Substitutions in an antibody Fv against a helix-turn-helix domain

The starting design is an antibody Fv modelled against a helix-turn-helix type 11 domain-containing protein from Pseudomonadota.

Target sequence: MAMHAARIENSPRLQRVAQVLADGQEHSTLEIVARAQVMAVSATIAELRANGRNIVCRQDKRVWYYREVQ

Starting design: VH: QVQLVQSGAEVKKPGSSVKVSCKASGGSSSDYYSSWVRQAPGQGLEWMGGILPTLGTTNYAQKFQGRVTITADESTSTAYMELSSLRSEDTAVYYCARLQEDDDDTDPDDPPLTPIWGQGTTVTVSS VL: QSALTQPASVSASPGQSITISCTGTSSDIGGSLIISWYQQHPGKAPKLLIFDVSIRSSGVSHRFSGSKSGNTASLTISGLQAEDEADYYCSSLTYSFVSVFGTGTKVTVL

Modelled complex:
Amino acid sequence: MAMHAARIENSPRLQRVAQVLADGQEHSTLEIVARAQVMAVSATIAELRANGRNIVCRQDKRVWYYREVQ
Amino acid sequence: QVQLVQSGAEVKKPGSSVKVSCKASGGSSSDYYSSWVRQAPGQGLEWMGGILPTLGTTNYAQKFQGRVTITADESTSTAYMELSSLRSEDTAVYYCARLQEDDDDTDPDDPPLTPIWGQGTTVTVSS
Amino acid sequence: QSALTQPASVSASPGQSITISCTGTSSDIGGSLIISWYQQHPGKAPKLLIFDVSIRSSGVSHRFSGSKSGNTASLTISGLQAEDEADYYCSSLTYSFVSVFGTGTKVTVL
């Protein structure tokens, strides 16, 4: 799967989401929208994964939760 | 398939308060943004405020600051808007709206944040 | 916070195309989380046409399209029909979860 991903060091958007996930805790889609000011959460997570970040997700009652695994 | 059902019409006297409820059913979520919009007769749509319960964030339009209180009861999936010190100019239809992610059980693709509206609640303020 | 600016009215003949502008600032339209368009016929509740700039709500004709450039969002109605005569409102929701509506545009089909 080829994906056009910005590098984290050059992307304030990726840096903001990475910072939200830095505590290793779960964060919902709207929490990430609010705290990181990002429009496309799933696409941004995919870009972070392309940058080597280990981010897992799960769905519970129609809510997606994201967490970075150290 | 989330549906928002609002409480019924109210007739109020000037100086009193009104509290309108907005119950979500049909696949509600704890991760949502709930907001309130009103429309006075012959006028445009006017945002009053909103709440993001999981973050405890509440924002109000400056015009209503001090008179409006928006709350949410997550155990009943119900949001509330209370407007105090009512005047005749507060006669309007009051709408609740909710923004939440449409889920996809099998694919974590970025589903759109879809606005969903209640049916509206007519509040009439008259002496 | 100021309402988003829309023309007060737009008119055209059946079959023509019209575009309704919705102009704000970098803090509302330019930096929005969601931009939406609503249609309202007299005596009726508003109906969501477009959300997230250009996504049509379920059951909305492909004659309605939305776009954004800079601090201006636009709704285009192609192939204008008599039933399109209504009031149209834009709205913006910012990343701070503050919303604002446009001043409204009355569309008249000549």
């Amino acid at each position: 799967m080829a994906m056009h991903a910005a590098r984290i060091e050059n992307s304030p958007r990726l840096q903001r989401v990475a910072q939200v996930l830095a505590d290793g805790q779960e964060h919902s889609t709207l929490e990430i929208v609010a705290r990181a000011q990002v429009m496309a959460v799933s696409a941004t997570i995919a870009e972070l994964r392309a940058n080597g970040r280990n981010i897992v997700c799960r769905q519970d009652k129609r809510v997606w939760y994201y967490r970075e695994v150290q | 398939q989330v549906q928002l059902v609002q409480s019924g019409a109210e007739v109020k006297k000037p100086g009193s308060s009104v509290k309108v409820s907005c119950k979500a059913s049909g696949g509600s979520s704890s991760d949502y943004y709930s907001s309130w919009v009103r429309q006075a007769p012959g006028q445009g749509l006017e945002w009053m405020g909103g709440i993001l319960p999981t973050l405890g964030t509440t924002n109000y339009a400056q015009k209503f600051q001090g008179r409006v209180t928006i709350t949410a009861d997550e155990s009943t999936s119900t949001a509330y808007m209370e407007l105090s010190s009512l005047r005749s100019e507060d006669t309007a239809v009051y709408y609740c709206a909710r923004l939440q992610e449409d889920d996809d059980d099998t694919d974590p693709d970025d589903p759109p944040l879809t606005p969903i509206w209640g049916q509206g609640t007519t509040v009439t303020v008259s002496s | 916070q100021s309402a988003l600016t829309q023309p007060a009215s737009v008119s055209a003949s059946p079959g023509q195309s019209i575009t309704i502008s919705c102009t704000g600032t970098s803090s509302d339209i330019g930096g929005s989380l969601i931009i939406s368009w609503y249609q309202q016929h007299p005596g009726k509740a508003p109906k969501l046409l477009i959300f997230d700039v250009s996504i049509r709500s379920s059951g909305v004709s492909h004659r309605f399209s939305g776009s954004k450039s800079g601090n201006t969002a636009s709704l285009t109605i192609s192939g204008l029909q008599a039933e399109d005569e209504a009031d149209y409102y834009c709205s913006s929701l910012t990343y701070s979860f503050v919303s604002v509506f446009g001043t409204g545009t009355k569309v008249t089909v000549l």

Binder residues carry H: for the heavy chain or L: for the light chain, and unprefixed residues belong to the target. Numbering runs sequentially along each chain and follows no antibody scheme. Structures and outcomes alike are computed rather than measured, with each change judged from a prediction of the interface.

The Fv sits over the target helix that includes T29 to A34. In CDR-H1, H:D31 hydrogen-bonds to S28 and the backbone of L30, while H:L52 and H:L55 of CDR-H2 rest against L30 and E31. The long CDR-H3 reaches T29, L30, S42, R62 and W64. On the light chain, L:L33, L:Y95 and L:F97 cover V33, A34 and the loop from Q37 to M39. Each trial modifies the baseline, meaning the best design so far.

Trial 1. Problem: What is the effect of H:Y32->A, H:L52->Q, H:D109->S and L:Y95->T together? Solution: The set is predicted to be harmful. In the baseline, H:L52 lies against L30 and L:Y95 against V33, Q37 and V38, while H:Y32 grazes L30 and H:D109 grazes S42. The variant has no reliable binding pose. Losing nonpolar surface in several places may be responsible, but no single substitution can be blamed.

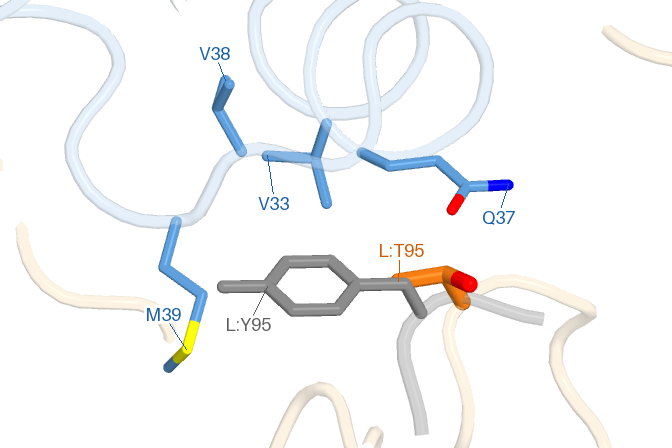
L:Y95->T beside V33, Q37, V38 and M39, with the old side chain gray, the new one orange and target residues blue. These views use one predicted model apiece and draw its polar contacts as dashes; a bond that most other predictions lack is treated as absent in the text.

Trial 2. Problem: How does the design respond to H:Y33->K and H:D110->L? Solution: This pair is predicted to be harmful. H:Y33 sits at the edge of L30, and H:D110 hydrogen-bonds through its backbone to S42; afterwards the binder cannot be placed with confidence. Leucine can make the same backbone bond, so the cause may instead be altered loop shape or a lysine charge near the nonpolar L30.

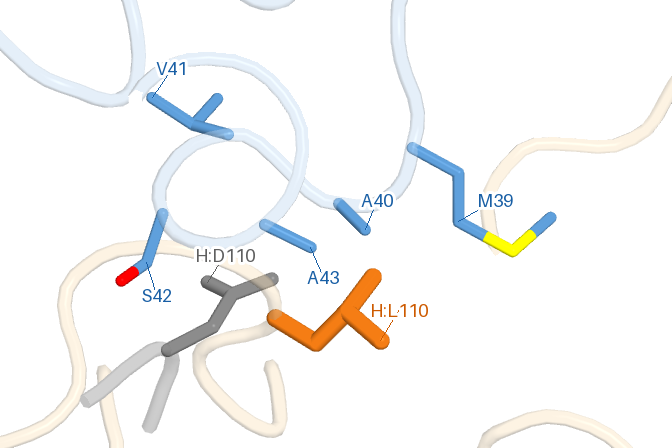
H:D110->L, overlaid on the baseline pose, near M39, A40, S42 and A43.

Trial 3. Problem: What follows from H:S29->L, H:D105->Y and H:T114->K? Solution: The prediction is that they are harmful, and no dependable pose emerges. H:S29 lightly touches K61 and V63 in the baseline, and the two CDR-H3 residues have no lasting contact. Each replacement is bulkier, but these sparse contacts do not explain the result.

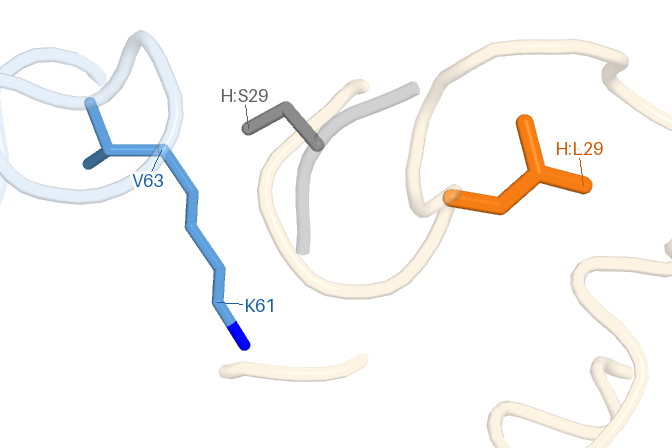
H:S29->L, overlaid on the baseline pose, near K61 and V63.

Trial 4. Problem: What happens with H:D105->Y, L:L33->A and L:I34->L? Solution: The combination is predicted to be harmless but no real improvement, so the baseline stays. Shortening L:L33 gives up V33 and most of its contact with M39, while the neighbouring L:L34 newly settles against M39. H:Y105 reaches Q59, H:E101 gains W64, and L:Y95 loses V38. Gains and losses plausibly cancel, with one CDR-L1 leucine standing in for another.

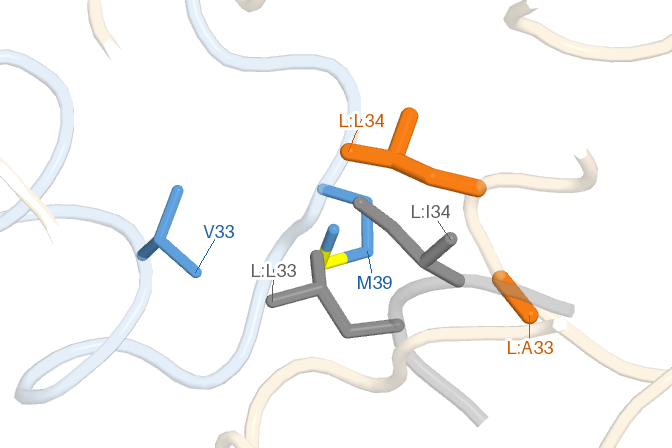
L:L33->A and L:I34->L beside V33 and M39.

Trial 5. Problem: How do H:Y33->F, H:L55->I, H:P108->S and L:F97->R fare? Solution: Together they are predicted to be harmful. In the baseline, H:Y33 brushes L30, H:L55 leans on E31, H:P108 meets S42 and W64, and L:F97 covers A34. The variant's placement is uncertain. Arginine seems a poor partner for the small, nonpolar A34, though any of the other substitutions could contribute.

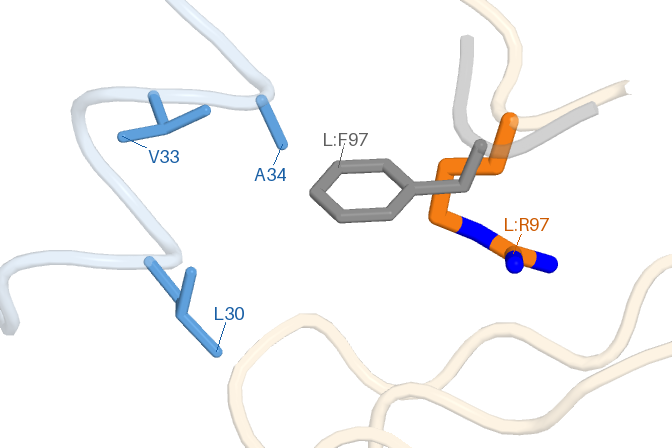
L:F97->R, overlaid on the baseline pose, near L30, V33 and A34.

Trial 6. Problem: What comes of H:S29->L, H:S34->D, H:E101->D and H:P108->Y? Solution: A harmful effect is predicted. The baseline has H:E101 hydrogen-bonded to T29 and H:P108 against W64, with H:S34 off the interface; the variant yields no trustworthy pose. H:S29->L also appears in the harmful trial 3, which makes it a suspect, although neither trial tests it alone.

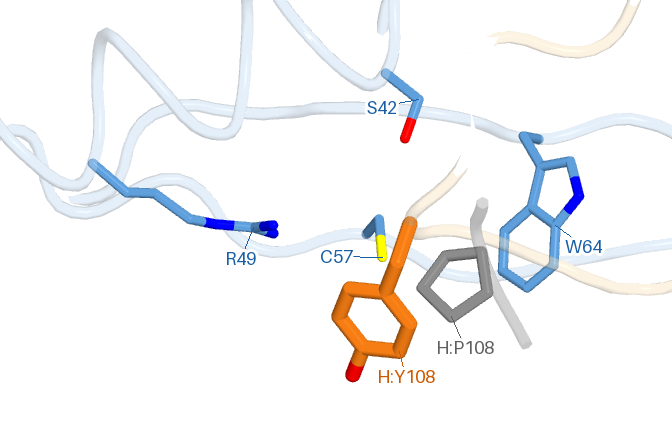
H:P108->Y, overlaid on the baseline pose, near S42, R49, C57 and W64.

Trial 7. Problem: What do H:D31->A, H:L99->N and H:D109->F do? Solution: They are predicted to be harmful, leaving the pose unresolved. H:L99 and H:D109 only skim L30 and S42, whereas H:D31 hydrogen-bonds to S28 and the L30 backbone and also lies against V63. Alanine has no side-chain oxygen for those bonds, so it is the likeliest cause, though not an isolated one.

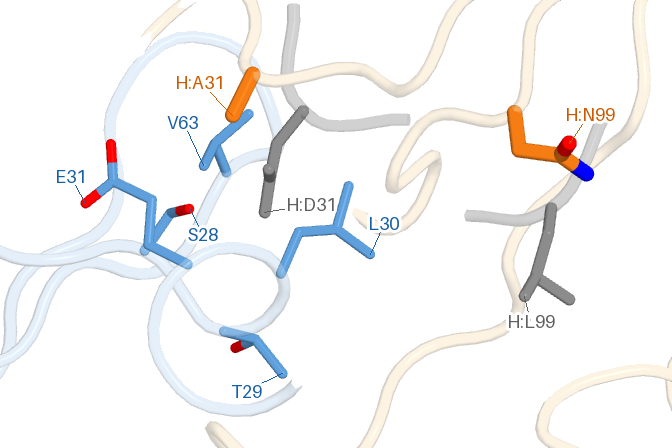
H:D31->A and H:L99->N beside S28, T29, L30, E31 and V63.

Trial 8. Problem: What results from H:P108->D, L:I34->L, L:Y95->P and L:S96->N? Solution: This set is predicted to be helpful and becomes the baseline. L:L34 again meets M39, and L:L33 gains Q37. L:P95 keeps Q37 but gives up the tyrosine's contacts with V33 and V38. H:D108 loses the proline's hold on S42 and W64, and position L:96 stays off the target. Better seating of the light chain on the target loop is a possible reason, but the credit belongs to the whole set.

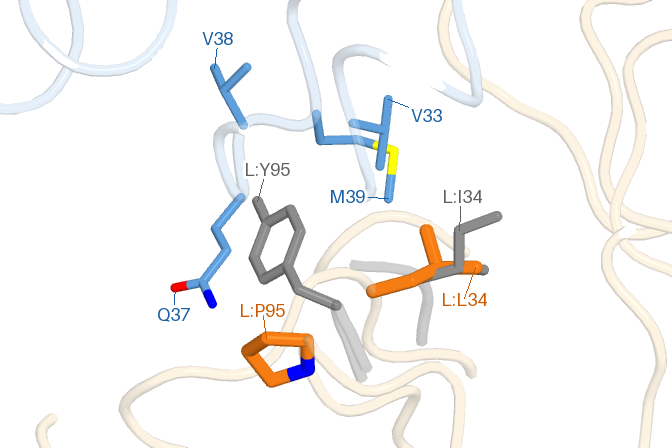
L:Y95->P and L:I34->L beside V33, Q37, V38 and M39.

Trial 9. Problem: What does L:F97->L do by itself in CDR-L3? Solution: It is predicted to be harmless, with essentially no change, and is not kept. Phenylalanine now spans V33 and A34, whereas leucine reaches only A34; L:L33 also shifts from V33 to V38. A nonpolar side chain against A34 appears sufficient, with no need for an aromatic ring.

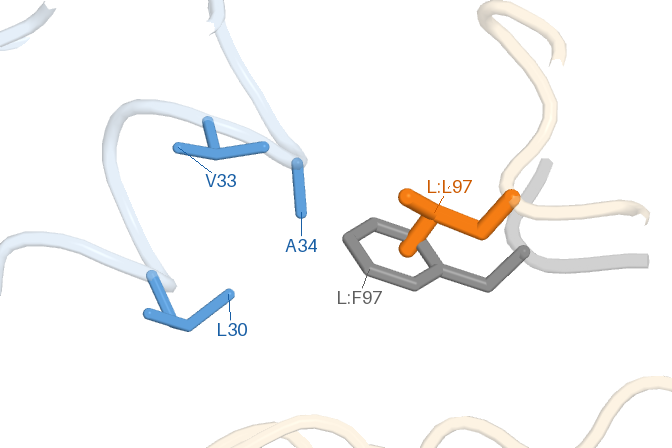
L:F97->L beside L30, V33 and A34.

Trial 10. Problem: What is the outcome of H:E101->D, H:T106->G and L:S32->G? Solution: The prediction is that they are helpful, and all are carried forward. In this baseline H:E101 only rests against T29, and the shorter aspartate adds a hydrogen bond to it. H:G106 lightly touches S42 and Y66 as well as the W64 its predecessor grazed, while L:32 remains out of contact. H:D103 gains a backbone hydrogen bond to W64 and H:P112 gains M39, as H:D110 loses its packing against S42. Glycine may let CDR-H3 settle differently. H:E101->D is also part of the harmful trial 6, so its companions or background evidently matter.

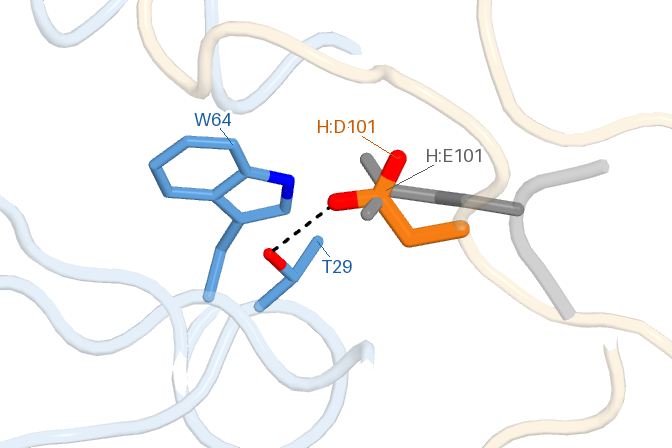
H:E101->D beside T29 and W64.

Trial 11. Problem: How does the design fare with H:T57->I and H:P111->G? Solution: The pair is predicted to be very harmful. Neither original residue has a steady contact. The binder moves to a different pose, in which H:I57 lies against L30 and H:G111 brushes R16. A new nonpolar side chain in CDR-H2 and a looser CDR-H3 may favor this poorer arrangement.

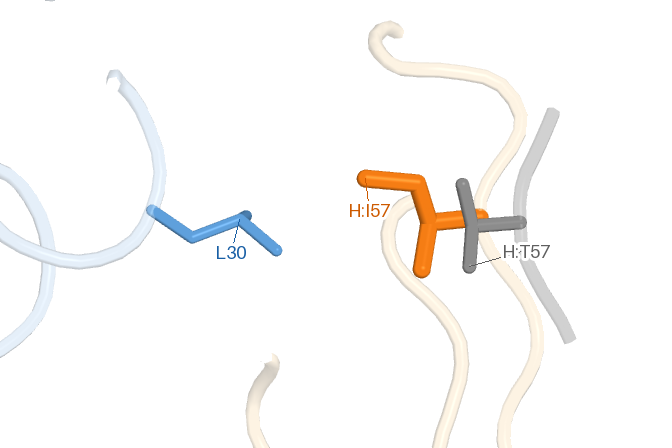
H:T57->I near L30, with the baseline binder overlaid on the variant's pose.

Trial 12. Problem: What about H:G27->A, H:Y32->P, H:Y33->M and H:D104->Y? Solution: These are predicted to be harmful. H:M33 packs more closely on L30, H:Y104 only skims S42 and W64, and CDR-H3 gains hydrogen bonds to S42 and the M39 backbone. However, H:27 and H:32 lose their light contacts, H:S29 loses its packing and its hydrogen bond to the backbone of R62, and H:D31 loses its bond to S28. The CDR-H1 substitutions, perhaps especially the proline, may distort that loop at a cost the gains cannot cover.

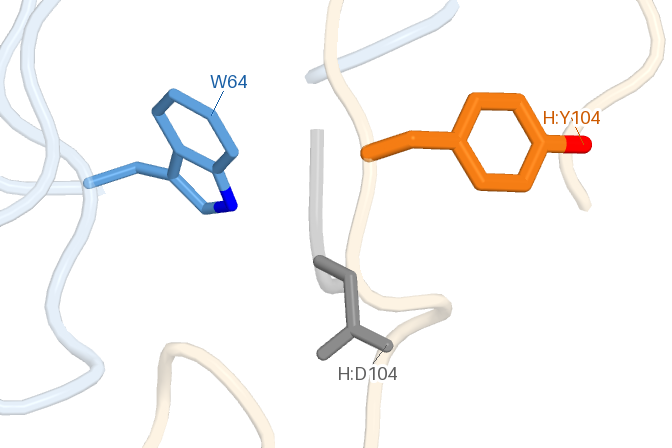
H:D104->Y beside W64.

Trial 13. Problem: What effect do H:T54->S and L:I35->V have? Solution: Although conservative, they are predicted to be harmful. H:T54 in CDR-H2 grazes S28 and E31, and serine no longer does so steadily. L:35 is off the target either way. The lost reach may matter, as may internal packing, but the contacts explain little.

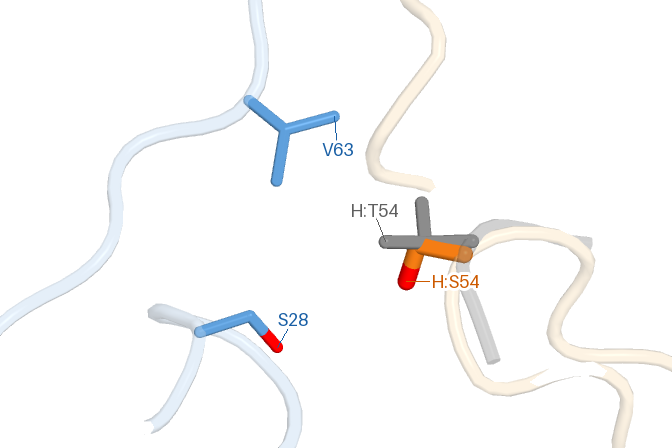
H:T54->S near S28 and V63, with the baseline binder overlaid on the variant's pose.

Trial 14. Problem: What does H:T54->R do alone? Solution: Arginine is predicted to be helpful and enters the baseline. Where threonine only brushes S28 and E31, arginine extends to Y65 on a target strand, lying against it and forming a hydrogen bond. The gain belongs to this substitution, probably because a long side chain with a polar tip reaches surface that threonine and serine cannot.

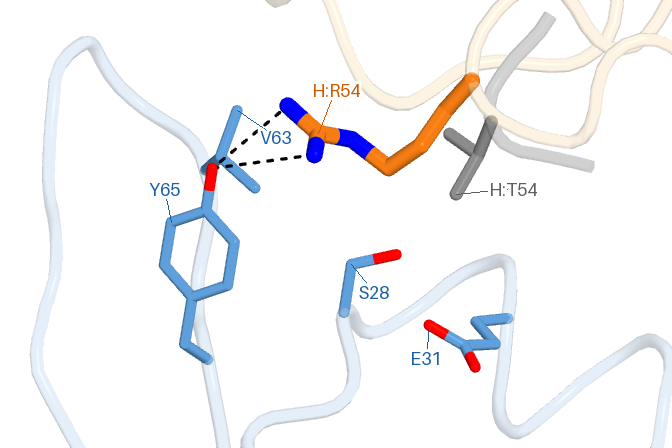
H:T54->R beside S28, E31, V63 and Y65.

Trial 15. Problem: What happens with L:F97->H? Solution: Histidine is predicted to be harmful. Phenylalanine covers A34, but the variant adopts another pose, with histidine against S28 and L30 and hydrogen-bonded to S28. Given the tolerated leucine and the harmful set containing arginine, this position seems to need nonpolar character more than a ring.

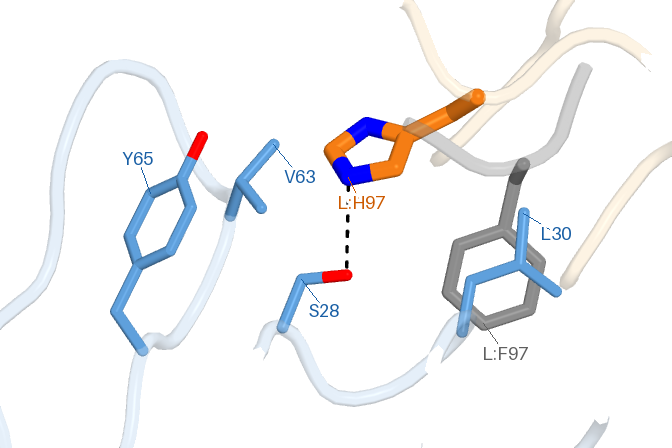
L:F97->H near S28, L30, V63 and Y65, with the baseline binder overlaid on the variant's pose.

Trial 16. Problem: What do H:T57->I and H:P111->G do on the present baseline? Solution: Here they are predicted to be helpful, and both are kept. H:57 stays clear of the target, H:G111 now brushes A40, and the adjacent H:P112 gains packing against A40. H:R54 trades its packing on Y65 for S28. The only sequence difference from trial 11 is H:T54->R, which suggests that arginine holds the pose so that a more flexible CDR-H3 can fit closer.

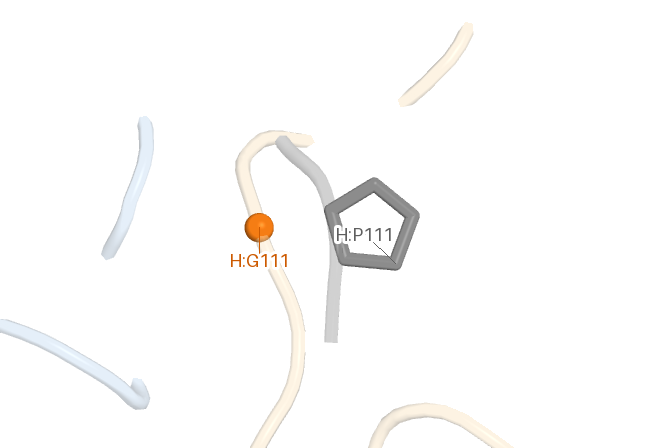
H:P111->G, with no target residue close enough to be drawn.

Trial 17. Problem: What is the effect of H:D31->I alone? Solution: It is predicted to be very harmful, and the baseline stands. Aspartate hydrogen-bonds to S28 and the backbones of T29 and L30, and lies against L30 and V63; with isoleucine there is no credible pose. Backbone NH groups at the start of a helix lack partners within it and suit a carboxylate. Isoleucine cannot accept those bonds, nor can the alanine of trial 7.

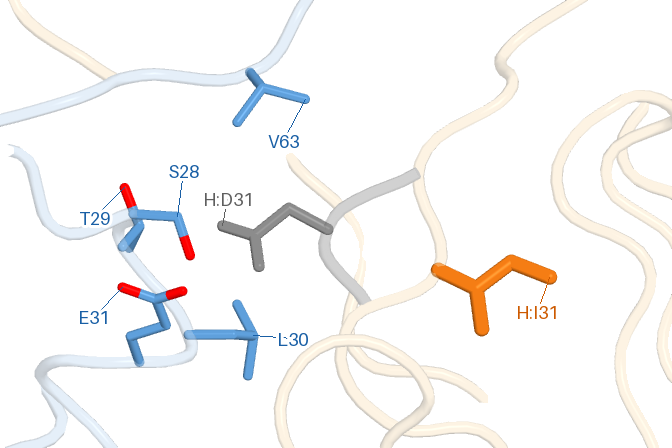
H:D31->I, overlaid on the baseline pose, near S28, T29, L30, E31 and V63.

The best design overall comes from trial 16. It carries H:T54->R, H:T57->I, H:E101->D, H:T106->G, H:P108->D, H:P111->G, L:S32->G, L:I34->L, L:Y95->P and L:S96->N. It is predicted to be far better than the start, with a confidently modelled interface.

Final design: VH: QVQLVQSGAEVKKPGSSVKVSCKASGGSSSDYYSSWVRQAPGQGLEWMGGILPRLGITNYAQKFQGRVTITADESTSTAYMELSSLRSEDTAVYYCARLQDDDDDGDDDDGPLTPIWGQGTTVTVSS VL: QSALTQPASVSASPGQSITISCTGTSSDIGGGLLISWYQQHPGKAPKLLIFDVSIRSSGVSHRFSGSKSGNTASLTISGLQAEDEADYYCSSLTPNFVSVFGTGTKVTVL

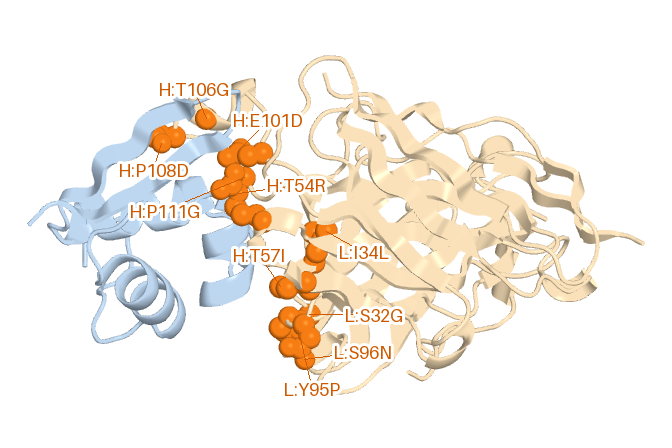
The whole final complex, with the target pale blue, the binder pale orange and side chains that differ from the start as orange spheres.

For this target, the predictions favor a polar anchor where the helix begins, at S28, T29 and L30. Aspartate at H:31 has the clearest support. Beside it, the final design has aspartate at H:101 bonding to T29, serine at H:29 bonding to the R62 backbone, and a long arginine at H:54 against S28. H:D108 forms a salt bridge with R49 in the final model, though its contribution is not tested separately.

Around that anchor, the predictions favor nonpolar cover: phenylalanine or leucine at L:97 over A34, leucines at L:33 and L:34 on M39, and H:P112 and H:L113 across M39, A40 and L30. L:P95 on Q37 and H:L55 on E31 complete the surface. The predictions disfavor a nonpolar residue at H:31, a polar one at L:97 and, less certainly, extra bulk at H:29 or reshaping of CDR-H1. They favor H:I57 with H:G111 only in the design that already has H:R54.